Target, tail assembly chaperone: MREEVYELEDPVEVSGNKVSIVRLKRPDFDLICELGLPADCSSQQEQLKLLREYVIRLSGLPKETVGRFGVADSMELVSKVGSFFTRSDSATRKRP

Starting nanobody, numbered sequentially along its chain: QLQLVESGGGLVQPGGSLRLSCEASGFTVSPGDMYWYRQAPGKQRELVAFILIFGLIFYADSVKGRFTISRDNAKNTVYLQMNSLRPEDTAIYYCVTRGDESGELVTYWGKGTPVTVSS

Predicted starting complex, target first:
Amino acid sequence: MREEVYELEDPVEVSGNKVSIVRLKRPDFDLICELGLPADCSSQQEQLKLLREYVIRLSGLPKETVGRFGVADSMELVSKVGSFFTRSDSATRKRP
Amino acid sequence: QLQLVESGGGLVQPGGSLRLSCEASGFTVSPGDMYWYRQAPGKQRELVAFILIFGLIFYADSVKGRFTISRDNAKNTVYLQMNSLRPEDTAIYYCVTRGDESGELVTYWGKGTPVTVSS
Repeated sequence: MREEVYELEDPVEVSGNKVSIVRLKRPDFDLICELGLPADCSSQQEQLKLLREYVIRLSGLPKETVGRFGVADSMELVSKVGSFFTRSDSATRKRP
Repeated sequence: QLQLVESGGGLVQPGGSLRLSCEASGFTVSPGDMYWYRQAPGKQRELVAFILIFGLIFYADSVKGRFTISRDNAKNTVYLQMNSLRPEDTAIYYCVTRGDESGELVTYWGKGTPVTVSS
């Protein structure tokens, strides 16, 4: 499976290392069993917390680094992870 | 073929309201996650708001409290209610959907609807 690549609007620097790109792996079944599904959360706050944990786990970046991302970058990443759980079907997908 | 068609843009005075609509067609089911982006002339495109299929909603700080995103799944339509408009809200507004297709996130953009806020 391909990694999803996201370029930060506001790069961060941690311990002298600049981070400007986040690469997100797709969750495998073991990780989903460990963390759970966004649809099973009882609140948007829980959904956001879960999706941020997925961002940390799927990016391989330290929690501290992810915690330094700006709000807009964080929400773009959260939404991309959320989209891993959303099938996008079109009327034409049933061909090959 | 999936299509996103925005409407409801136009010219409005500061303090006014507009309601943007985005109708999705070509889906066999609801389009899923829906986003509004905007791009002012000479500036980078920016995220305005989104509503994910499982209900998570986000607003950019610049529009929070003034804009409201909502969805009507029966019509495959997402709305952006824009109140208390300001000149800095002037931009082309794009409806966007994103979803997983065969192990790859695919992003679909609408053509955009212009919004001009001026006295």

Every structure and effect described here is a computer prediction rather than a measurement.

## Round 1: G103→Q

The binder's G103, in CDR3, only grazes target R2 and R26. Is G103→Q affinity-enhancing, affinity-reducing or neutral?

Prediction: Neutral. The glutamine rests against target R26, apparently adding little. The starting design remains the parent, the best design so far and the base for the next substitution.

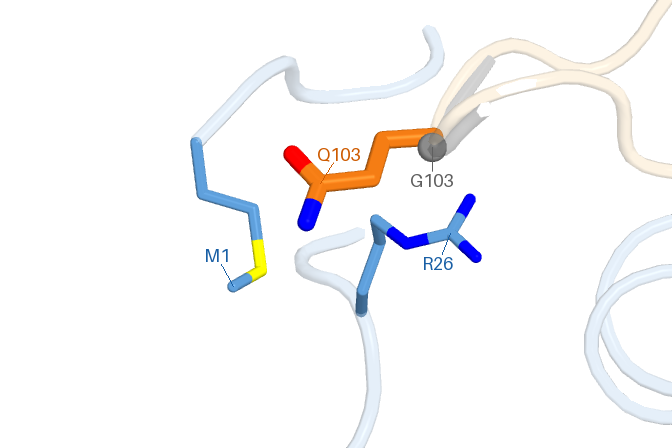
G103→Q near target M1 and R26, with the old residue in gray, the new one in orange and the target's residues in blue. The close-ups each come from a single predicted structure, whose polar contacts are dashed; some don't hold up in repeat predictions, and the text doesn't count them.

## Round 2: F50→Q

In CDR2, the binder's F50 lies against target M75 and S79. Is binding diminished in the F50→Q variant?

Prediction: Yes, greatly diminished. No reliable bound arrangement emerges, and F50 stays. A polar amide is probably a poor replacement for an aromatic ring beside a greasy methionine.

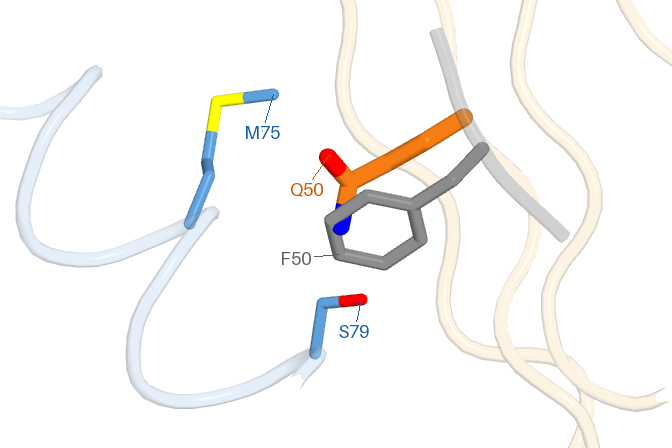
F50→Q beside target M75 and S79.

## Round 3: D33→I

The binder's D33, in CDR1, hydrogen-bonds to target S83 and T86. Does D33→I make the nanobody stickier?

Prediction: No, far less sticky. The variant cannot be placed on the target with confidence and is dropped. The likely reason is that isoleucine's side chain cannot accept hydrogen bonds from those hydroxyl-bearing residues.

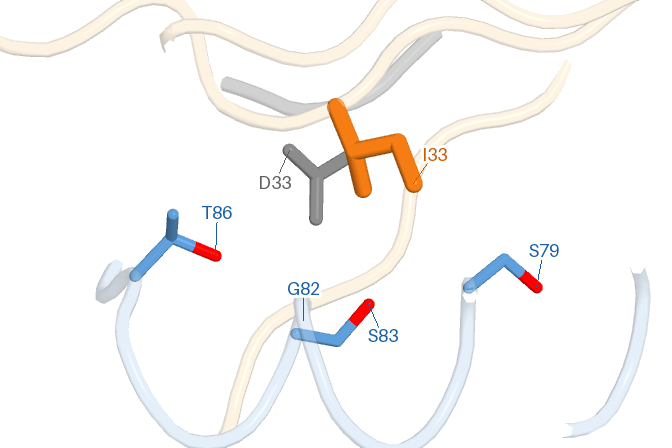
D33→I with target S79, G82, S83 and T86.

## Round 4: E104→G

The binder's E104, in CDR3, forms a salt bridge with target R2. What would you expect from E104→G?

Prediction: Expect roughly unchanged binding. Glycine only brushes target R2, E4 and R26, and other contacts slip, including binder Y35's hydrogen bond to target S79. The salt bridge seems dispensable, as ion pairs exposed to water often are. The parent stands.

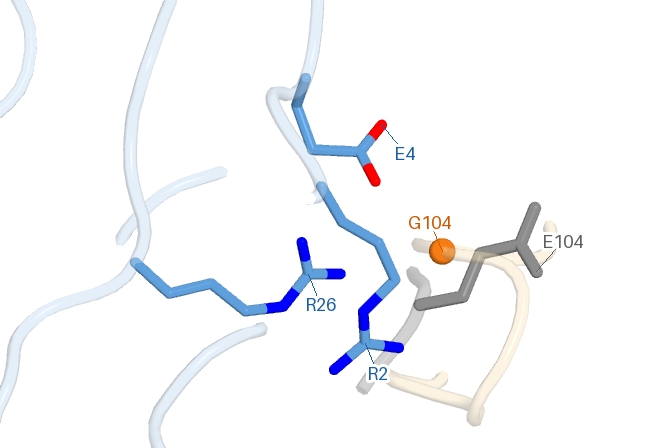
E104→G near target R2, E4 and R26.

## Round 5: G55→D, L56→D and F58→M

In the binder's CDR2, G55 makes a backbone hydrogen bond to target Q44, L56 leans on that same glutamine, and F58 covers target V71 and M75. Would a variant with G55→D, L56→D and F58→M bind less well than the parent?

Prediction: Yes, much less well. It has no dependable pose and is set aside. Adjacent negative charges may be costly to bury here, though this round cannot separate the three substitutions.

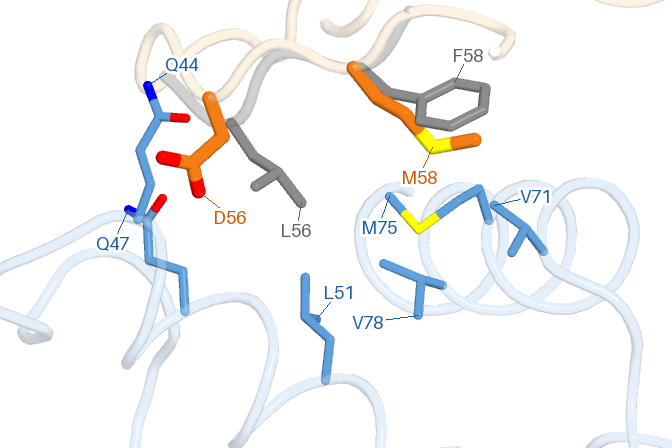
L56→D and F58→M, laid onto the parent's pose, with target Q44, Q47, L51, V71, M75 and V78.

## Round 6: L56→I

The binder's L56 sits against target Q44. True or false: L56→I would cost some binding?

Prediction: True, and the loss is large. The bound arrangement becomes uncertain, so leucine stays. Isoleucine is the same size but branches closer to the backbone, which suggests that shape matters in this stretch of CDR2.

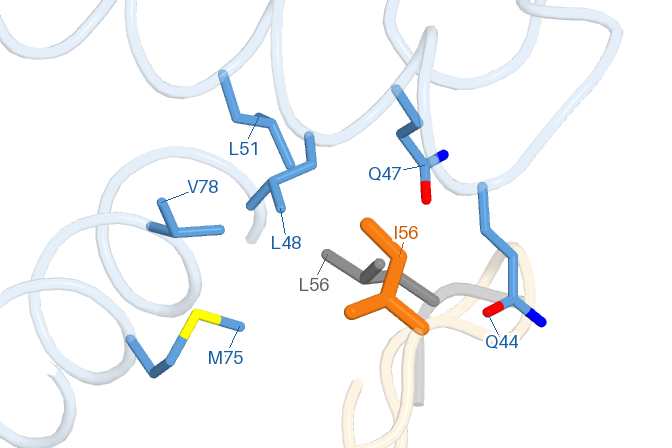
L56→I among target Q44, Q47, L48, L51, M75 and V78.

## Round 7: F58→W

The ring of binder F58 touches target V71 and M75. Would you class F58→W as affinity-enhancing, affinity-reducing or neutral?

Prediction: Neutral. Tryptophan keeps target M75 but loses V71, and binder Y35 gives up its hydrogen bond to target S79. A larger ring seems to fit without offering any advantage, and the parent is unchanged.

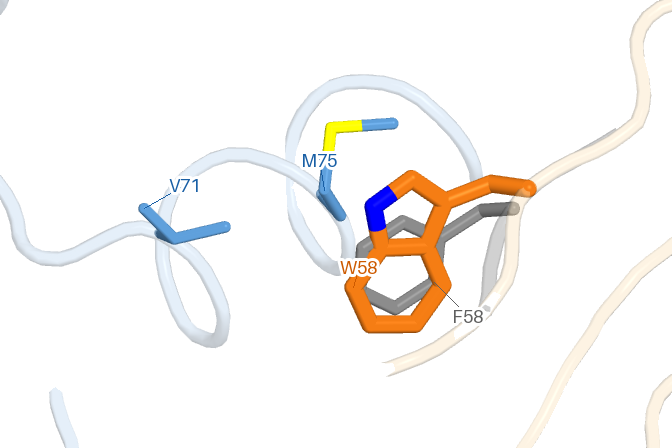
F58→W beside target V71 and M75.

## Round 8: F58→M

F58→M on its own replaces the binder's ring at target V71 and M75 with a flexible chain. Is binding diminished?

Prediction: No, it is greatly enhanced, and this variant becomes the parent. M58 keeps target M75 and reaches L48. Elsewhere, binder L47 meets target M75, binder D61 meets target V71, and the backbone of binder L56 bonds to target Q47. Target S79 loses its hydrogen bond with binder Y35 and its contact with binder L52.

Methionine probably molds to this hydrophobic patch better than either rigid ring. The result also points to one or both aspartates as the trouble in round 5.

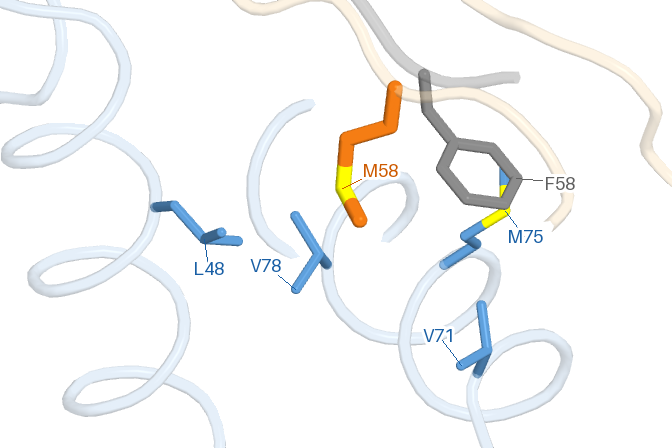
F58→M with target L48, V71, M75 and V78.

## Round 9: G99→R

The binder's G99, in CDR3, makes only glancing contact with target S83, T86 and S88. Does G99→R make the binder stickier?

Prediction: No, about equally sticky. Arginine just reaches target D89, while nearby contacts loosen, including the backbone hydrogen bond between binder D100 and target T86. The long side chain seems to find no firm partner, and the parent keeps glycine.

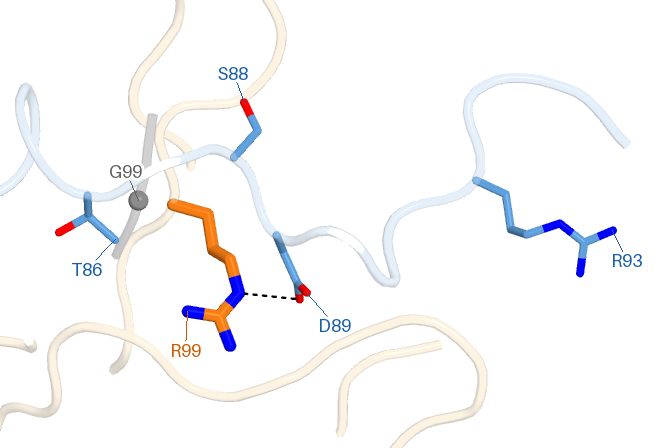
G99→R near target T86, S88, D89 and R93.

## Round 10: I57→L

The binder's I57, in CDR2, holds target Q44 through a backbone hydrogen bond. What should we expect of I57→L?

Prediction: Weaker binding is likely. Leucine preserves the bond and even adds packing against target Q44, so the contacts do not explain the decline. I57 stays.

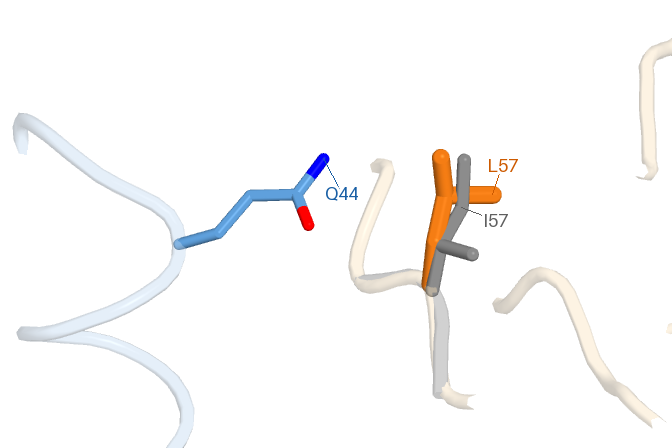
I57→L beside target Q44.

## Round 11: I53→S

Also in CDR2, binder I53 rests on target T86. Would the I53→S variant bind less well than the parent?

Prediction: No, it would bind better. Serine still touches target T86 and now hydrogen-bonds to it, although binder L56 loses its backbone bond to target Q47. A small hydroxyl-bearing residue plausibly suits this polar loop better than a hydrocarbon. The new parent carries both S53 and M58.

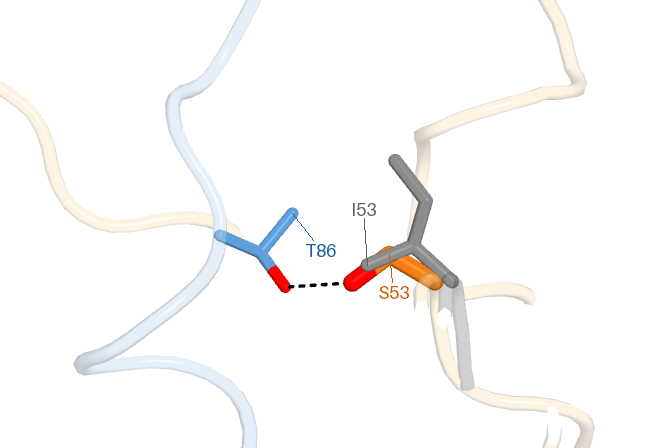
I53→S beside target T86.

## Round 12: G99→R alongside S53

In this parent, binder G99 still skims target S83, T86 and S88. True or false: G99→R would now cost some binding?

Prediction: False; binding holds about level. Binder L56 picks up contact with target Q47, but the arginine has no lasting partner, which may be why little changes. The parent stays as it is.

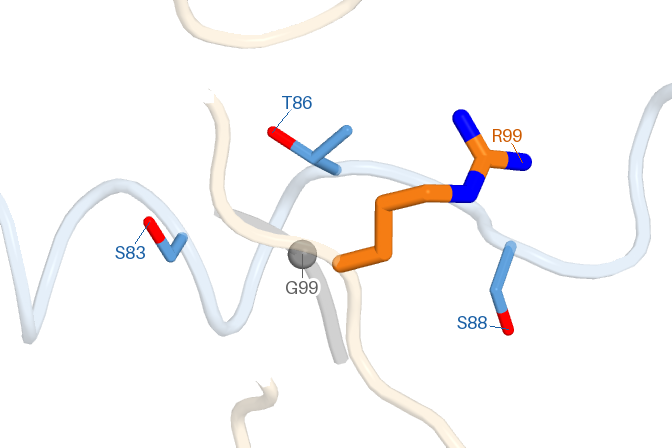
G99→R near target S83, T86 and S88.

## Round 13: T107→D

The binder's T107, in CDR3, has no stable contact with the target. Does T107→D enhance affinity, reduce it or count as neutral?

Prediction: Neutral. Aspartate does not engage the target either, so its charge presumably matters little. Binder L56 gains contact with target Q47, and binder M58 with target V78, but the variant does not displace the parent.

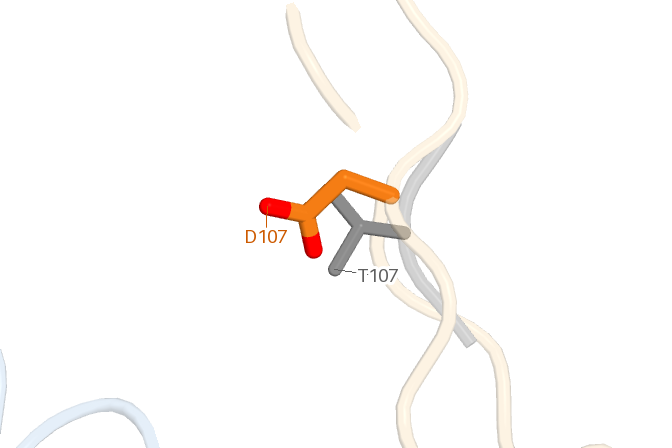
T107→D, with no target residue close enough to draw.

## Round 14: F54→V, E101→D and Y108→S

Binder F54, in CDR2, nestles among target P38, A39, Q47, L51 and G82. In CDR3, binder E101 hydrogen-bonds to target S88 and S90 and touches R93, while binder Y108 bonds to target S90. Is binding diminished by F54→V, E101→D and Y108→S together?

Prediction: Yes, diminished. V54 retains only its packing and backbone bond with target Q47. D101 trades the serine hydrogen bonds for a salt bridge to target R93, and S108 loses touch with the target. Removing the ring at 54 is a plausible cause, but no substitution is isolated. None is kept.

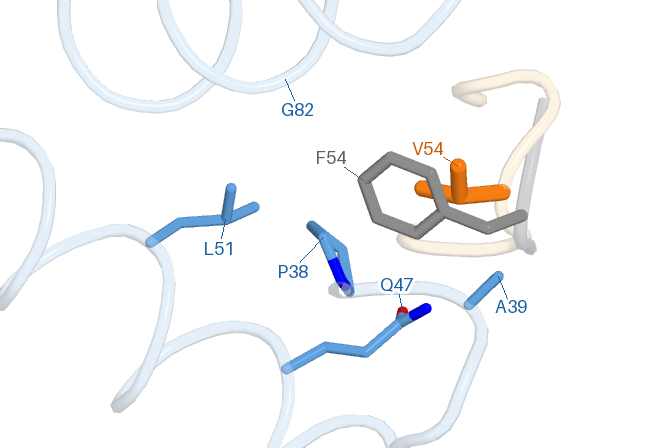
F54→V among target P38, A39, Q47, L51 and G82.

## Round 15: P31→S, G99→R and T107→D

Neither P31, in the binder's CDR1, nor its T107 holds on to the target, and its G99 only brushes target S83, T86 and S88. Do P31→S, G99→R and T107→D together make it stickier?

Prediction: Yes, stickier, and all three pass into the new parent. S31 grazes target T86 and R87, R99 settles against target S88, and D107 stays unengaged. The contacts gained by binder L56 and M58 in round 13 return.

Replacing proline may relax CDR1. However, P31→S is not tried alone, so the gain could depend on its individually neutral companions.

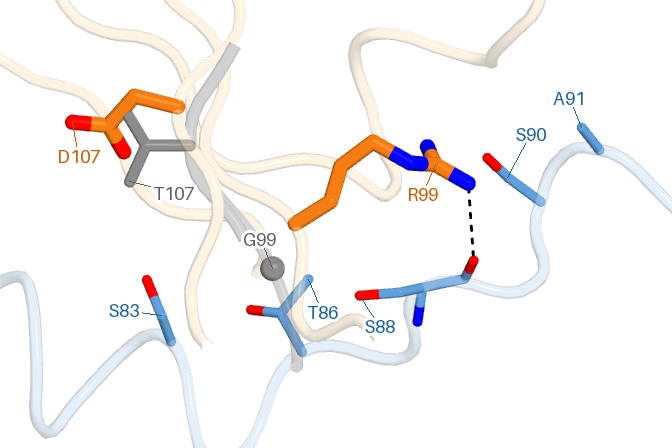
G99→R and T107→D with target S83, T86, S88, S90 and A91.

## Round 16: S31→T

Binder S31 lightly touches target T86 and R87. What would you expect if S31→T were applied?

Prediction: Expect much the same binding. Threonine skims those residues and target D89, probably too lightly for its extra methyl group to count. Serine stays.

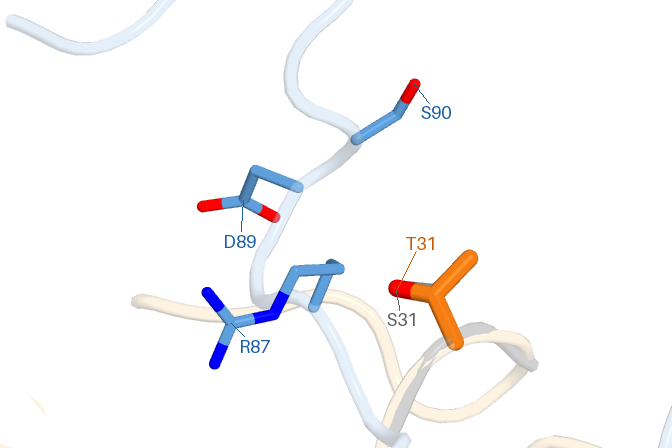
S31→T near target R87, D89 and S90.

## Round 17: D33→I in the current parent

Binder D33 still hydrogen-bonds to target S83 and T86, and binder S53 now also bonds to that threonine. Would the D33→I variant bind less well than this parent?

Prediction: Yes, far less well. As in round 3, no trustworthy pose appears. The gains elsewhere apparently cannot make up for the aspartate's hydrogen bonds, and D33 is retained.

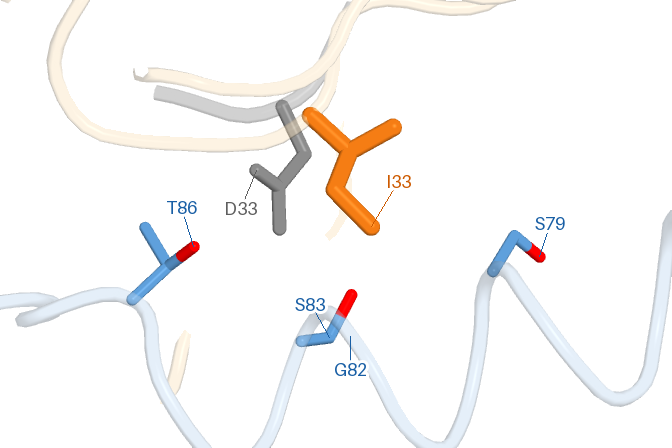
D33→I, laid onto the parent's pose, with target S79, G82, S83 and T86.

## Round 18: T28→S, L56→I and I57→L

Binder T28, in CDR1, grazes target S90. Binder L56 lies against target Q44 and Q47, and the backbone of binder I57 bonds to target Q44. True or false: combining T28→S, L56→I and I57→L would cost some binding?

Prediction: True, much binding is lost, and the parent stands. S28 gains a backbone bond to target D89, I56 adds contact with target L48, and L57 keeps its bond. However, binder G55 loses its bond to target Q44, and binder S53 its packing against target T86.

Both CDR2 substitutions are unfavorable alone in earlier parents, making them the likely culprits, though their shares here are unknown.

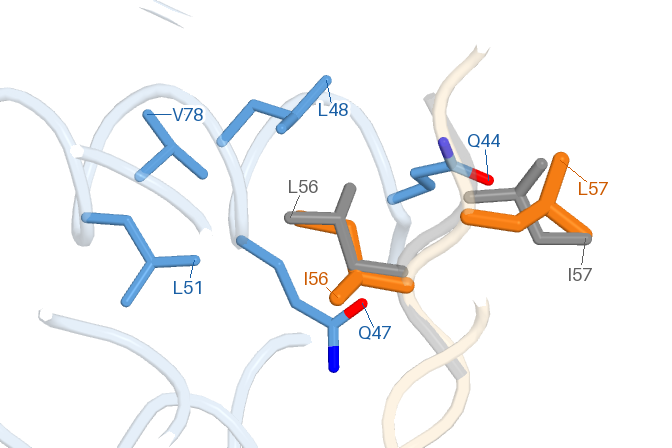
L56→I and I57→L with target Q44, Q47, L48, L51 and V78.

## What the predictions favor

The best design comes from round 15. It carries P31→S, I53→S, F58→M, G99→R and T107→D, has a confidently modelled interface, and is predicted to bind far better than the start.

Final sequence: QLQLVESGGGLVQPGGSLRLSCEASGFTVSSGDMYWYRQAPGKQRELVAFILSFGLIMYADSVKGRFTISRDNAKNTVYLQMNSLRPEDTAIYYCVTRRDESGELVDYWGKGTPVTVSS

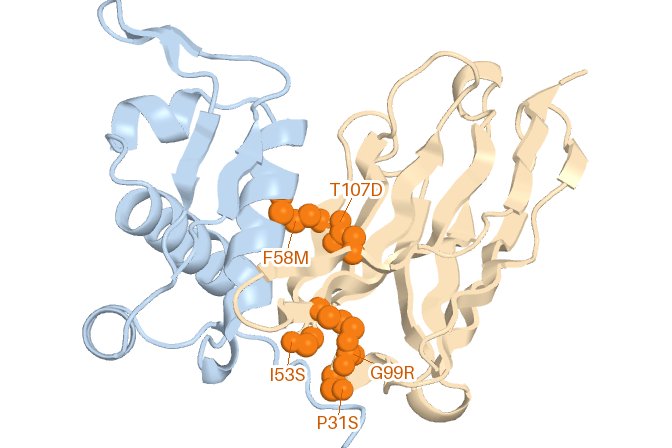
The final complex, with the target in pale blue, the binder in pale orange and side chains that differ from the start as orange spheres.

Against the target's helices, the predictions favor hydrophobic side chains of particular shapes. Flexible methionine at binder position 58, meeting target L48, M75 and V78, is preferred to phenylalanine or tryptophan. Phenylalanine is favored at binder position 50 and, less certainly, at 54. The binder's G55, L56 and I57 are best left intact around target Q44.

Around target S83 and T86, the preference is for small hydrogen-bonding residues: aspartate at binder position 33 and serine at 53. The modelled interface also pairs binder Y37 and R98 with target E76, binder D100 with target R26, and binder L105 with target K80 and F84, though no round tests these.

Single substitutions at binder positions 99, 103, 104 and 107 barely move predicted binding. The changes to avoid are isoleucine at 33, glutamine at 50, paired aspartates at 55 and 56, and even the seemingly mild exchange of leucine and isoleucine at 56 or 57.